Interviewer: The target is a DUF3168 domain-containing protein from Streptomyces, and the binder is a nanobody.

The target's sequence: MSRITDAMEHLADRIRAGVDRPVTTDPRNVVAPCVLVPPPMLTPGGVACGGHKYRWRILVVGTPGARAELDPLGRLLDDVLEVLEDEGPGWTLAELVAFEPYDAGATEPSMAYQVEIEEYAP

The starting binder: QVQLQESGGGLVQAGGSLRLSCAASGSIADADQVGWYRQAPGKEREFVAAIFSGGPRVYADSVKGRFTISRDNAKNTVYLQMNSLKPEDTAVYYCAVTFTGPRYGNYWGQGTQVTVSS

Here is the predicted structure of the unmutated complex.
């Protein structure tokens, strides 16, 4: 497996240990409410490091459609942020986004939080 | 390796529309993520929209309802339809694709300027 794939699985496992909703790295298996861990963006490290800086944009996805409630989404977000604060690597921004699912004909859009995370690869 | 080239930027009046294109030098059908980002002068690059492997789409709240990301796998092209443009949409727009398979990595285009005048 690639370094990116290993990093995705490691981050997902860490979050999974701290939340009571599904955590997936496969966007085809999104069953909201859940957490999705997509591939990170890579930025070259500084000259001192020689490695990579990962910029993650993970998604805390809420219940779709008219039954959407902000409070359950906020509680799931709180649990995710606590994991990132306690176990690492922290977070830099959480912002509201619109999530449109794969099977758009069958599932309505969701509110979601995109959580930005920056970390250096070991 | 995949090379990306954006086109379709330009000067447009507020309320107008533009369609950005991002042509890839090879197949992007198996990309784990394709997306658009933008950078205004003096600001950090920010997320605009993405399509993930399997089809889900994500939009920044500031562009929801106005912008639509799409792709045409037969043409290896990603699009951003931008409607109801505002001066705050002025930026250089970049497309990006991410692979985790044999072509592992993030690939960025060089960007296209969008200027929205009031």
């Amino acid at each position: 497996m690639s370094r990116i794939t290993d990093a995705m699985e490691h981050l997902a496992d860490r979050i999974r240990a701290g939340v009571d909703r599904p955590v997936t790295t496969d966007p085809r298996n999104v069953v909201a409410p859940c957490v999705l861990v997509p591939p990170p963006m890579l930025t070259p490290g500084g000259v001192a490091c020689g490695g990579h800086k990962y910029r993650w944009r993970i998604l805390v996805v809420g219940t779709p459609g008219a039954r959407a409630e902000l409070d359950p989404l906020g509680r799931l977000l709180d649990d995710v942020l606590e994991v990132l604060e306690d176990e690492g690597p922290g977070w830099t921004l959480a912002e509201l986004v619109a999530f449109e699912p794969y099977d758009a004909g069958a599932t309505e859009p969701s509110m979601a939080y995109q959580v930005e995370i920056e970390e250096y690869a070991p | 390796q995949v090379q990306l080239q954006e086109s379709g930027g330009g000067l447009v009046q507020a309320g107008g529309s533009l369609r950005l294109s991002c042509a890839a030098s090879g197949s992007i059908a198996d990309a784990d993520q394709v997306g658009w980002y933008r950078q205004a002068p003096g600001k950090e690059r920010e997320f605009v929209a993405a399509i993930f492997s399997g089809g889900p789409r994500v939009y920044a709240d500031s562009v929801k309802g106005r912008f639509t990301i799409s792709r045409d796998n037969a043409k290896n092209t990603v699009y951003l339809q931008m409607n109801s443009l505002k001066p705050e949409d002025t930026a250089v727009y970049y497309c990006a694709v991410t692979f985790t398979g044999p072509r592992y990595g993030n690939y960025w285009g060089q960007g296209t300027q969008v200027t929205v005048s009031s």

Where do they meet?

Designer: On a largely nonpolar patch of target strands and loops. The binder's CDR2 lies along target Val97 to Glu100, while its CDR3 covers target Ile4, Pro39, Met41 and Leu42. Numbering is sequential along each chain, not by an antibody scheme. All structures and outcomes here are computed, not measured, and real binding may differ.

Interviewer: How does the first step, p.Gln33Thr + p.Thr98Ile in the binder, alter the interaction?

Designer: The predicted interaction is enhanced, making this the incumbent, the best design so far and the base for further edits. Binder Thr98 rests on target Pro39, whereas Ile98 meets target Met41, a plausible hydrophobic match. Binder position 33 stays marginal, but the two edits share the credit.

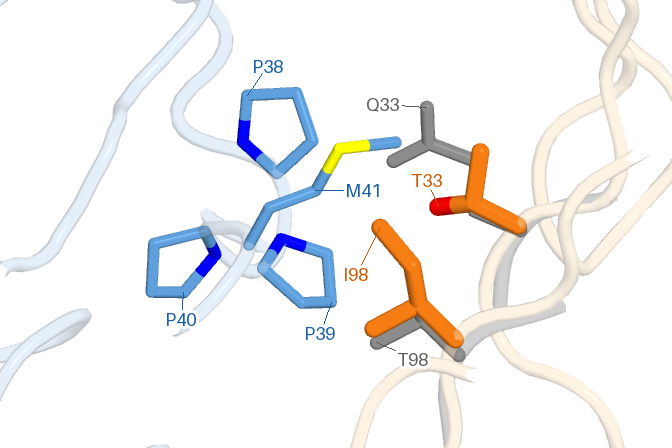
Edits p.Thr98Ile + p.Gln33Thr, old side chains gray and new orange, with target Pro38 to Met41 in blue. The close-ups each come from a single predicted structure, whose polar contacts are dashed; the text counts only contacts that most of the models share.

Interviewer: Does p.Gly54Ala + p.Ile98Asp bind less or more avidly than the incumbent?

Designer: Far less avidly, by prediction. Binder Ala54 settles against target Pro27 and Arg28, but binder Asp98 trades target Met41 for a salt bridge with target Arg57, and binder Asn106 loses target Leu42. A charge may suit this nonpolar patch poorly.

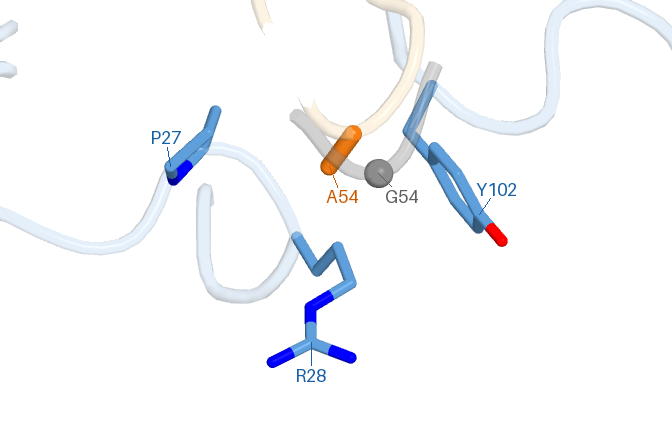
Edit p.Gly54Ala beside target Pro27, Arg28 and Tyr102.

Interviewer: Were the binder to carry p.Asn106Glu, how would it fare?

Designer: Worse than the incumbent, in the prediction. Glutamate keeps asparagine's contact with target Met41 and its hydrogen bond to the target Leu42 backbone, but stops packing against that leucine. Binder Thr100 also loses its hydrogen bond to target Ser2.

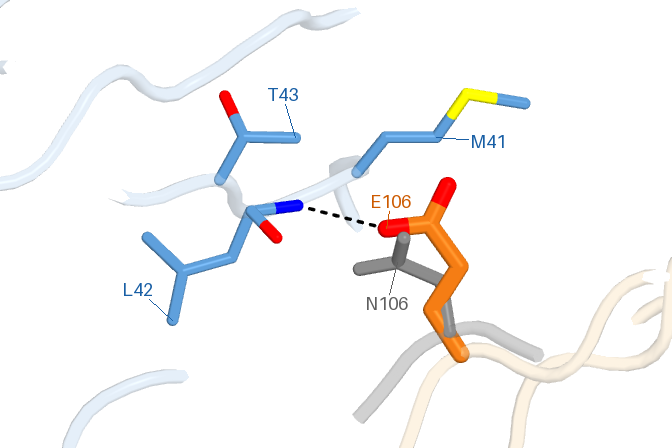
Edit p.Asn106Glu beside target Met41, Leu42 and Thr43.

Interviewer: Is the binder improved by p.Asn106Leu?

Designer: It appears not; predicted binding worsens sharply, with no reliable placement on the target. Leucine's side chain cannot make asparagine's hydrogen bond to the target Leu42 backbone, which may be why.

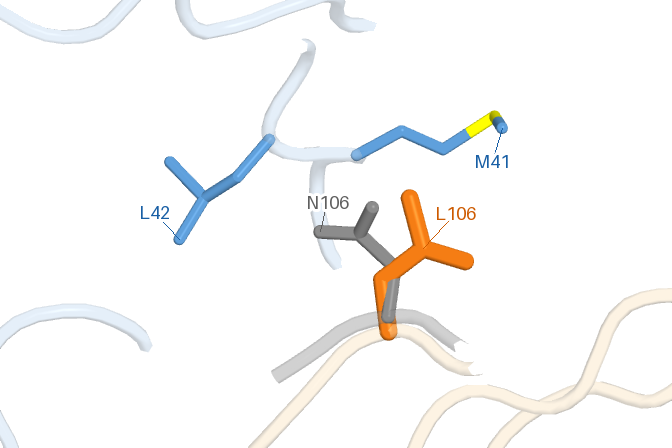
Edit p.Asn106Leu beside target Met41 and Leu42.

Interviewer: Explain briefly how p.Gly54Arg + p.Val58Ile + p.Ile98Asn changes binding.

Designer: It erodes predicted binding. Binder Ile58 keeps valine's partners, but binder Arg54 brings a like charge near target Arg28, and binder Asn98 exchanges target Met41 for a hydrogen bond to the target Pro40 backbone. Repulsion and lost packing could both contribute.

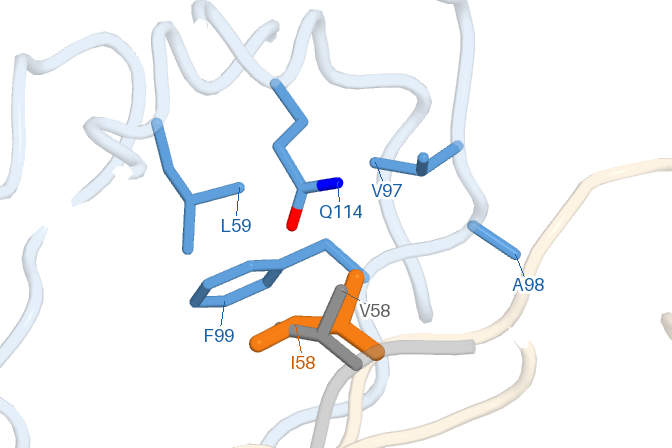
Edit p.Val58Ile among target Leu59, Val97 and Phe99.

Interviewer: How does p.Ser53Arg + p.Arg57Val alter the interaction?

Designer: The modelled interaction is greatly diminished, and the pose becomes uncertain. Binder Arg57 holds target Glu100 through a backbone hydrogen bond and a salt bridge, and valine cannot supply the charge. Binder Ser53 grazes target Arg28, so arginine there might be repelled.

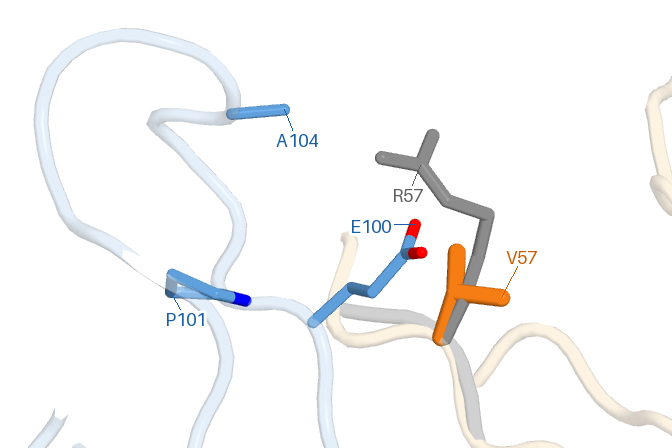
Edit p.Arg57Val laid onto the earlier pose, near target Glu100 and Pro101.

Interviewer: Does p.Gly55Trp + p.Arg57Leu + p.Ile98Tyr bind less or more avidly?

Designer: Far less avidly, as modelled, with no trustworthy pose. The charge facing target Glu100 goes again, and large rings may crowd target Tyr102 and Met41, but these causes cannot be separated.

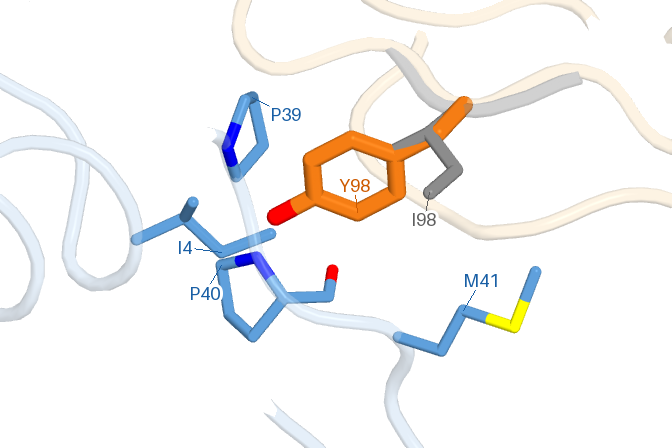
Edit p.Ile98Tyr laid onto the earlier pose, near target Ile4, Pro39 and Met41.

Interviewer: How would the binder fare with p.Arg57Ser + p.Val58Phe + p.Tyr104Ser?

Designer: Much worse, by prediction, and its placement is unclear. The serines remove the charge facing target Glu100 and the ring covering target Ser2, Ile4 and Leu42. Phenylalanine may also overfill valine's place against target Leu59, Val97 and Phe99.

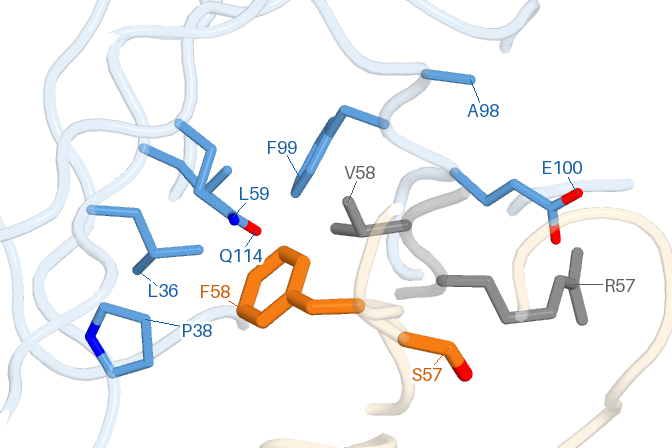
Edits p.Val58Phe + p.Arg57Ser near target Leu59, Phe99 and Glu100.

Interviewer: Is the binder improved by p.Thr100Val + p.Gly105Ser + p.Asn106Glu?

Designer: It appears so in the prediction, and this becomes the incumbent. Binder Val100 keeps target Pro39 but releases Ser2 and Ile4, while binder Tyr104 gains a hydrogen bond to the target Pro40 backbone. Binder Glu106 still bonds to the target Leu42 backbone, and binder Ser105 has no steady partner. Since p.Asn106Glu alone does worse, the other two edits together seem to make the difference, perhaps by reshaping CDR3.

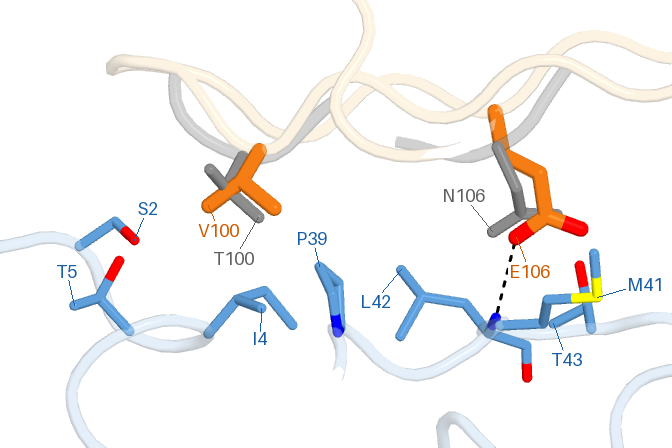
Edits p.Thr100Val + p.Asn106Glu near target Ile4, Pro39, Met41 and Leu42.

Interviewer: Explain how p.Thr33Gln + p.Val34Leu + p.Glu106Lys changes binding.

Designer: It severely erodes predicted binding, leaving no dependable pose. Lysine reverses the charge beside target Met41 and Leu42 and cannot accept a hydrogen bond as glutamate can. Binder Thr33 and Val34 make little or no target contact, though changing them could matter indirectly.

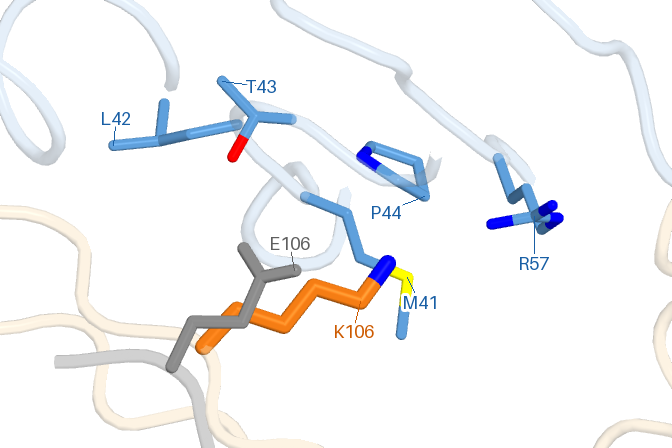
Edit p.Glu106Lys laid onto the earlier pose, near target Met41, Leu42 and Arg57.

Interviewer: How does p.Tyr104Met alter the interaction?

Designer: The computed interaction is greatly diminished. Methionine keeps target Leu42 but loses tyrosine's contact with target Ile4 and its hydrogen bond to the target Pro40 backbone. Binder Phe47 also leaves target Gln114.

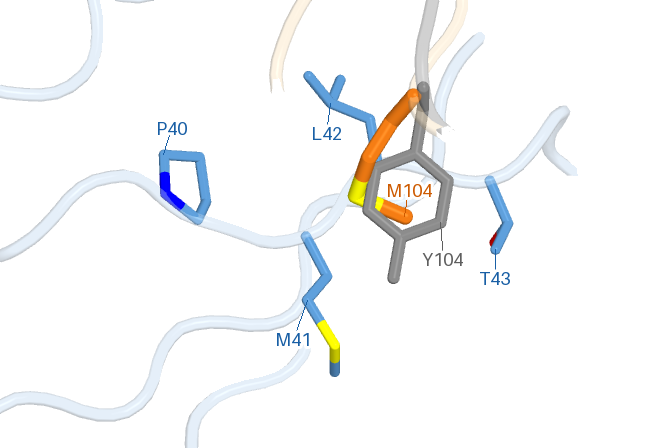
Edit p.Tyr104Met near target Pro40 to Thr43, with the old binder laid onto the new pose.

Interviewer: Does p.Gly101Ser bind less or more avidly than the incumbent?

Designer: More avidly, by prediction, so it takes over as incumbent. Binder Gly101 only brushes target Ser2, and serine has no steady target contact, so the contacts do not explain the gain.

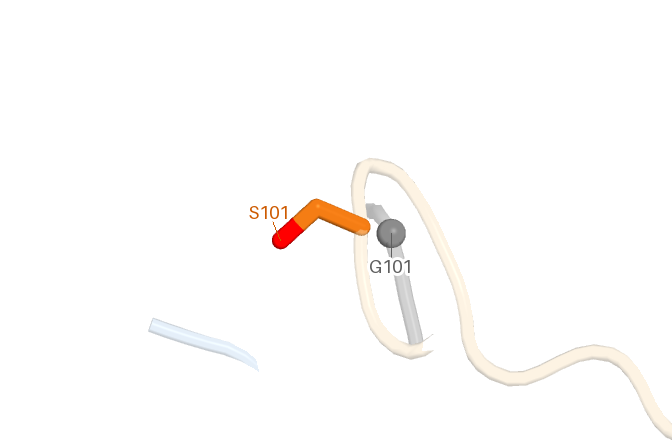
Edit p.Gly101Ser, with no target residue close enough to draw.

Interviewer: Were the binder to carry p.Val100Thr + p.Ser105Gly + p.Glu106Ser, how would it fare?

Designer: Far worse, as computed. Binder Thr100 regains target Ile4, and binder Ser106 keeps the hydrogen bond to target Leu42 but no longer packs against it or target Met41. Serine may be too short, though the two reversions could matter as much.

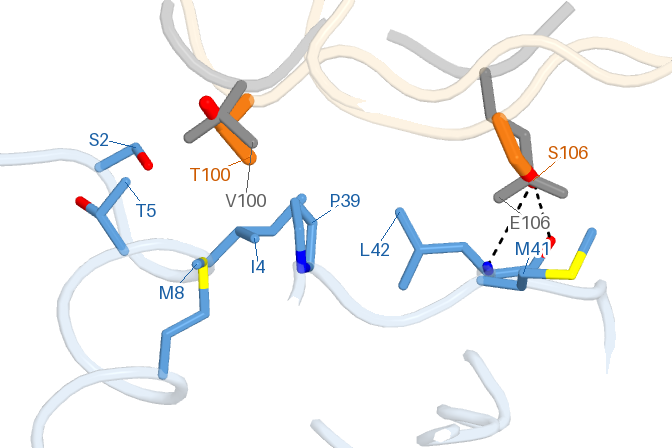
Edits p.Val100Thr + p.Glu106Ser near target Ile4, Pro39, Met41 and Leu42.

Interviewer: Is the binder improved by p.Phe52Met?

Designer: It appears not; predicted binding worsens greatly. Both side chains touch target Pro27, Leu36, Pro38 and Leu59, so the partners alone do not explain it. A rigid, flat ring may fit this surface better than a flexible chain.

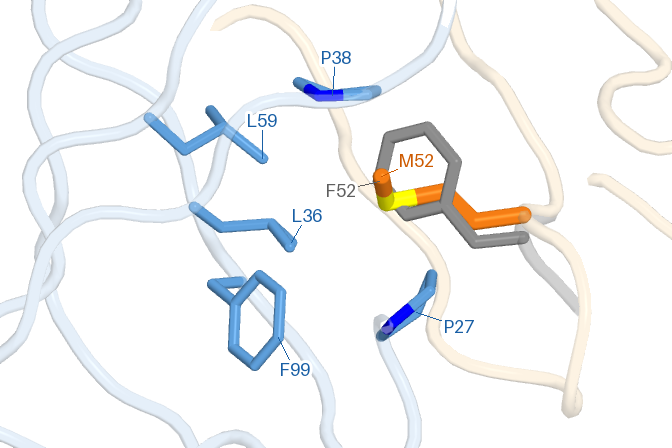
Edit p.Phe52Met among target Pro27, Leu36, Pro38 and Leu59.

Interviewer: How does p.Gly54Ser + p.Pro56Ser change binding?

Designer: It badly erodes modelled binding, and no clear pose emerges. Binder Pro56 sits against target Pro27 and Phe99, while binder Gly54 skims target Arg28 and Tyr102. Serines may cost both nonpolar contact and the shape of the CDR2 turn.

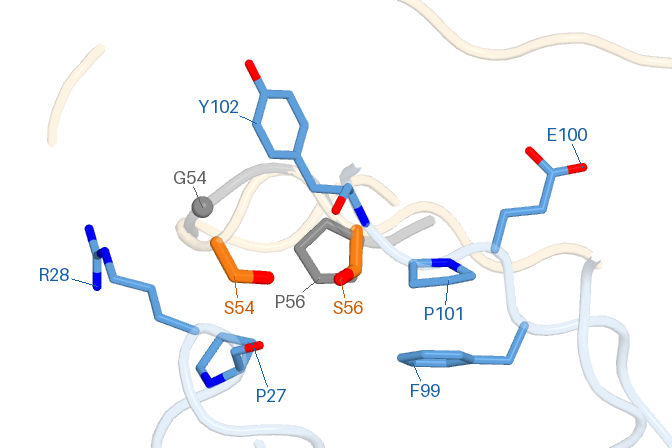
Edits p.Pro56Ser + p.Gly54Ser laid onto the earlier pose, near target Pro27, Arg28 and Phe99.

Interviewer: State how p.Tyr104Ile alters the interaction.

Designer: The predicted interaction is greatly diminished. Isoleucine touches target Ile4 and Pro40 but loses tyrosine's packing against target Leu42 and its hydrogen bonds to the target backbone at Pro40 and Leu42. As with methionine, nonpolar contact alone seems insufficient.

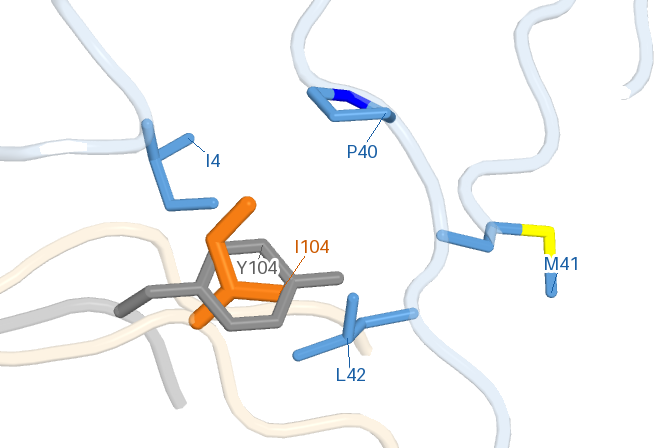
Edit p.Tyr104Ile near target Ile4, Pro40 and Leu42.

Interviewer: Does p.Tyr59Glu + p.Ile98Leu bind less or more avidly?

Designer: Far less avidly, by prediction, without a convincing pose. Binder Tyr59 pairs backbones with target Ala98 and lies against target Glu100, which might repel a glutamate. Leucine may also fit target Met41 differently from isoleucine; this step isolates neither edit.

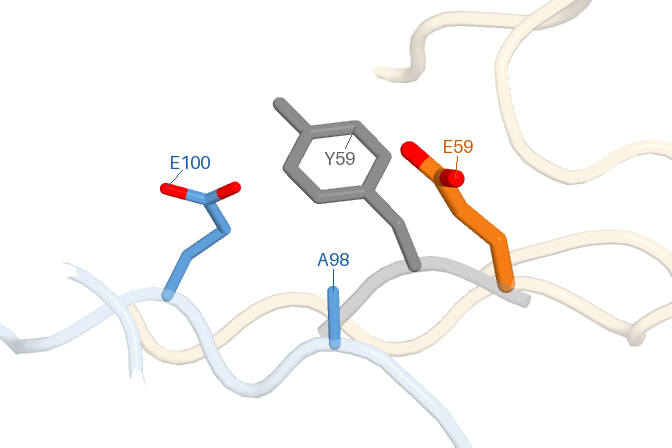
Edit p.Tyr59Glu beside target Ala98 and Glu100.

Interviewer: Which design is best overall?

Designer: The one carrying p.Gln33Thr + p.Thr98Ile + p.Thr100Val + p.Gly101Ser + p.Gly105Ser + p.Asn106Glu. It is predicted to bind far better than the start, with a confidently modelled interface.

Its sequence: QVQLQESGGGLVQAGGSLRLSCAASGSIADADTVGWYRQAPGKEREFVAAIFSGGPRVYADSVKGRFTISRDNAKNTVYLQMNSLKPEDTAVYYCAVIFVSPRYSEYWGQGTQVTVSS

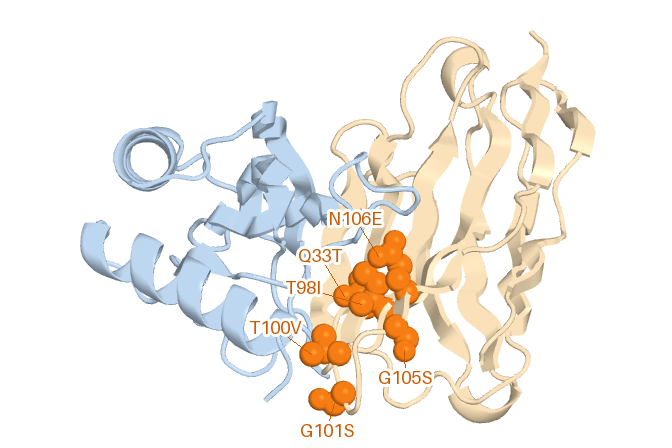
The final complex, target pale blue and binder pale orange, with side chains that differ from the start as orange spheres.

Interviewer: What does this target want from a binder?

Designer: The predictions favor nonpolar packing combined with hydrogen bonds to the target's backbone. In the binder's CDR2, they favor aromatic Phe52 against target Pro27, Leu36, Pro38 and Leu59. They also favor keeping compact Pro56 and Val58 on target Phe99, positive Arg57 by target Glu100, and Tyr59 along target Ala98, although those four binder positions change only in combination with others.

In the binder's CDR3, they favor branched, nonpolar Ile98 on target Met41 and Val100 on target Pro39. Binder Tyr104 and Glu106 each both pack and hydrogen-bond around target Leu42, with the glutamate favored only alongside binder Val100 and Ser105. Binder Ser101 helps for no visible reason.

They disfavor methionine at binder position 52 and the purely nonpolar replacements tried at 104 and 106. Less certainly, since the edits come in groups, they disfavor polar residues at binder position 98, changes to the CDR2 turn, and like charges facing target Arg28 or Glu100.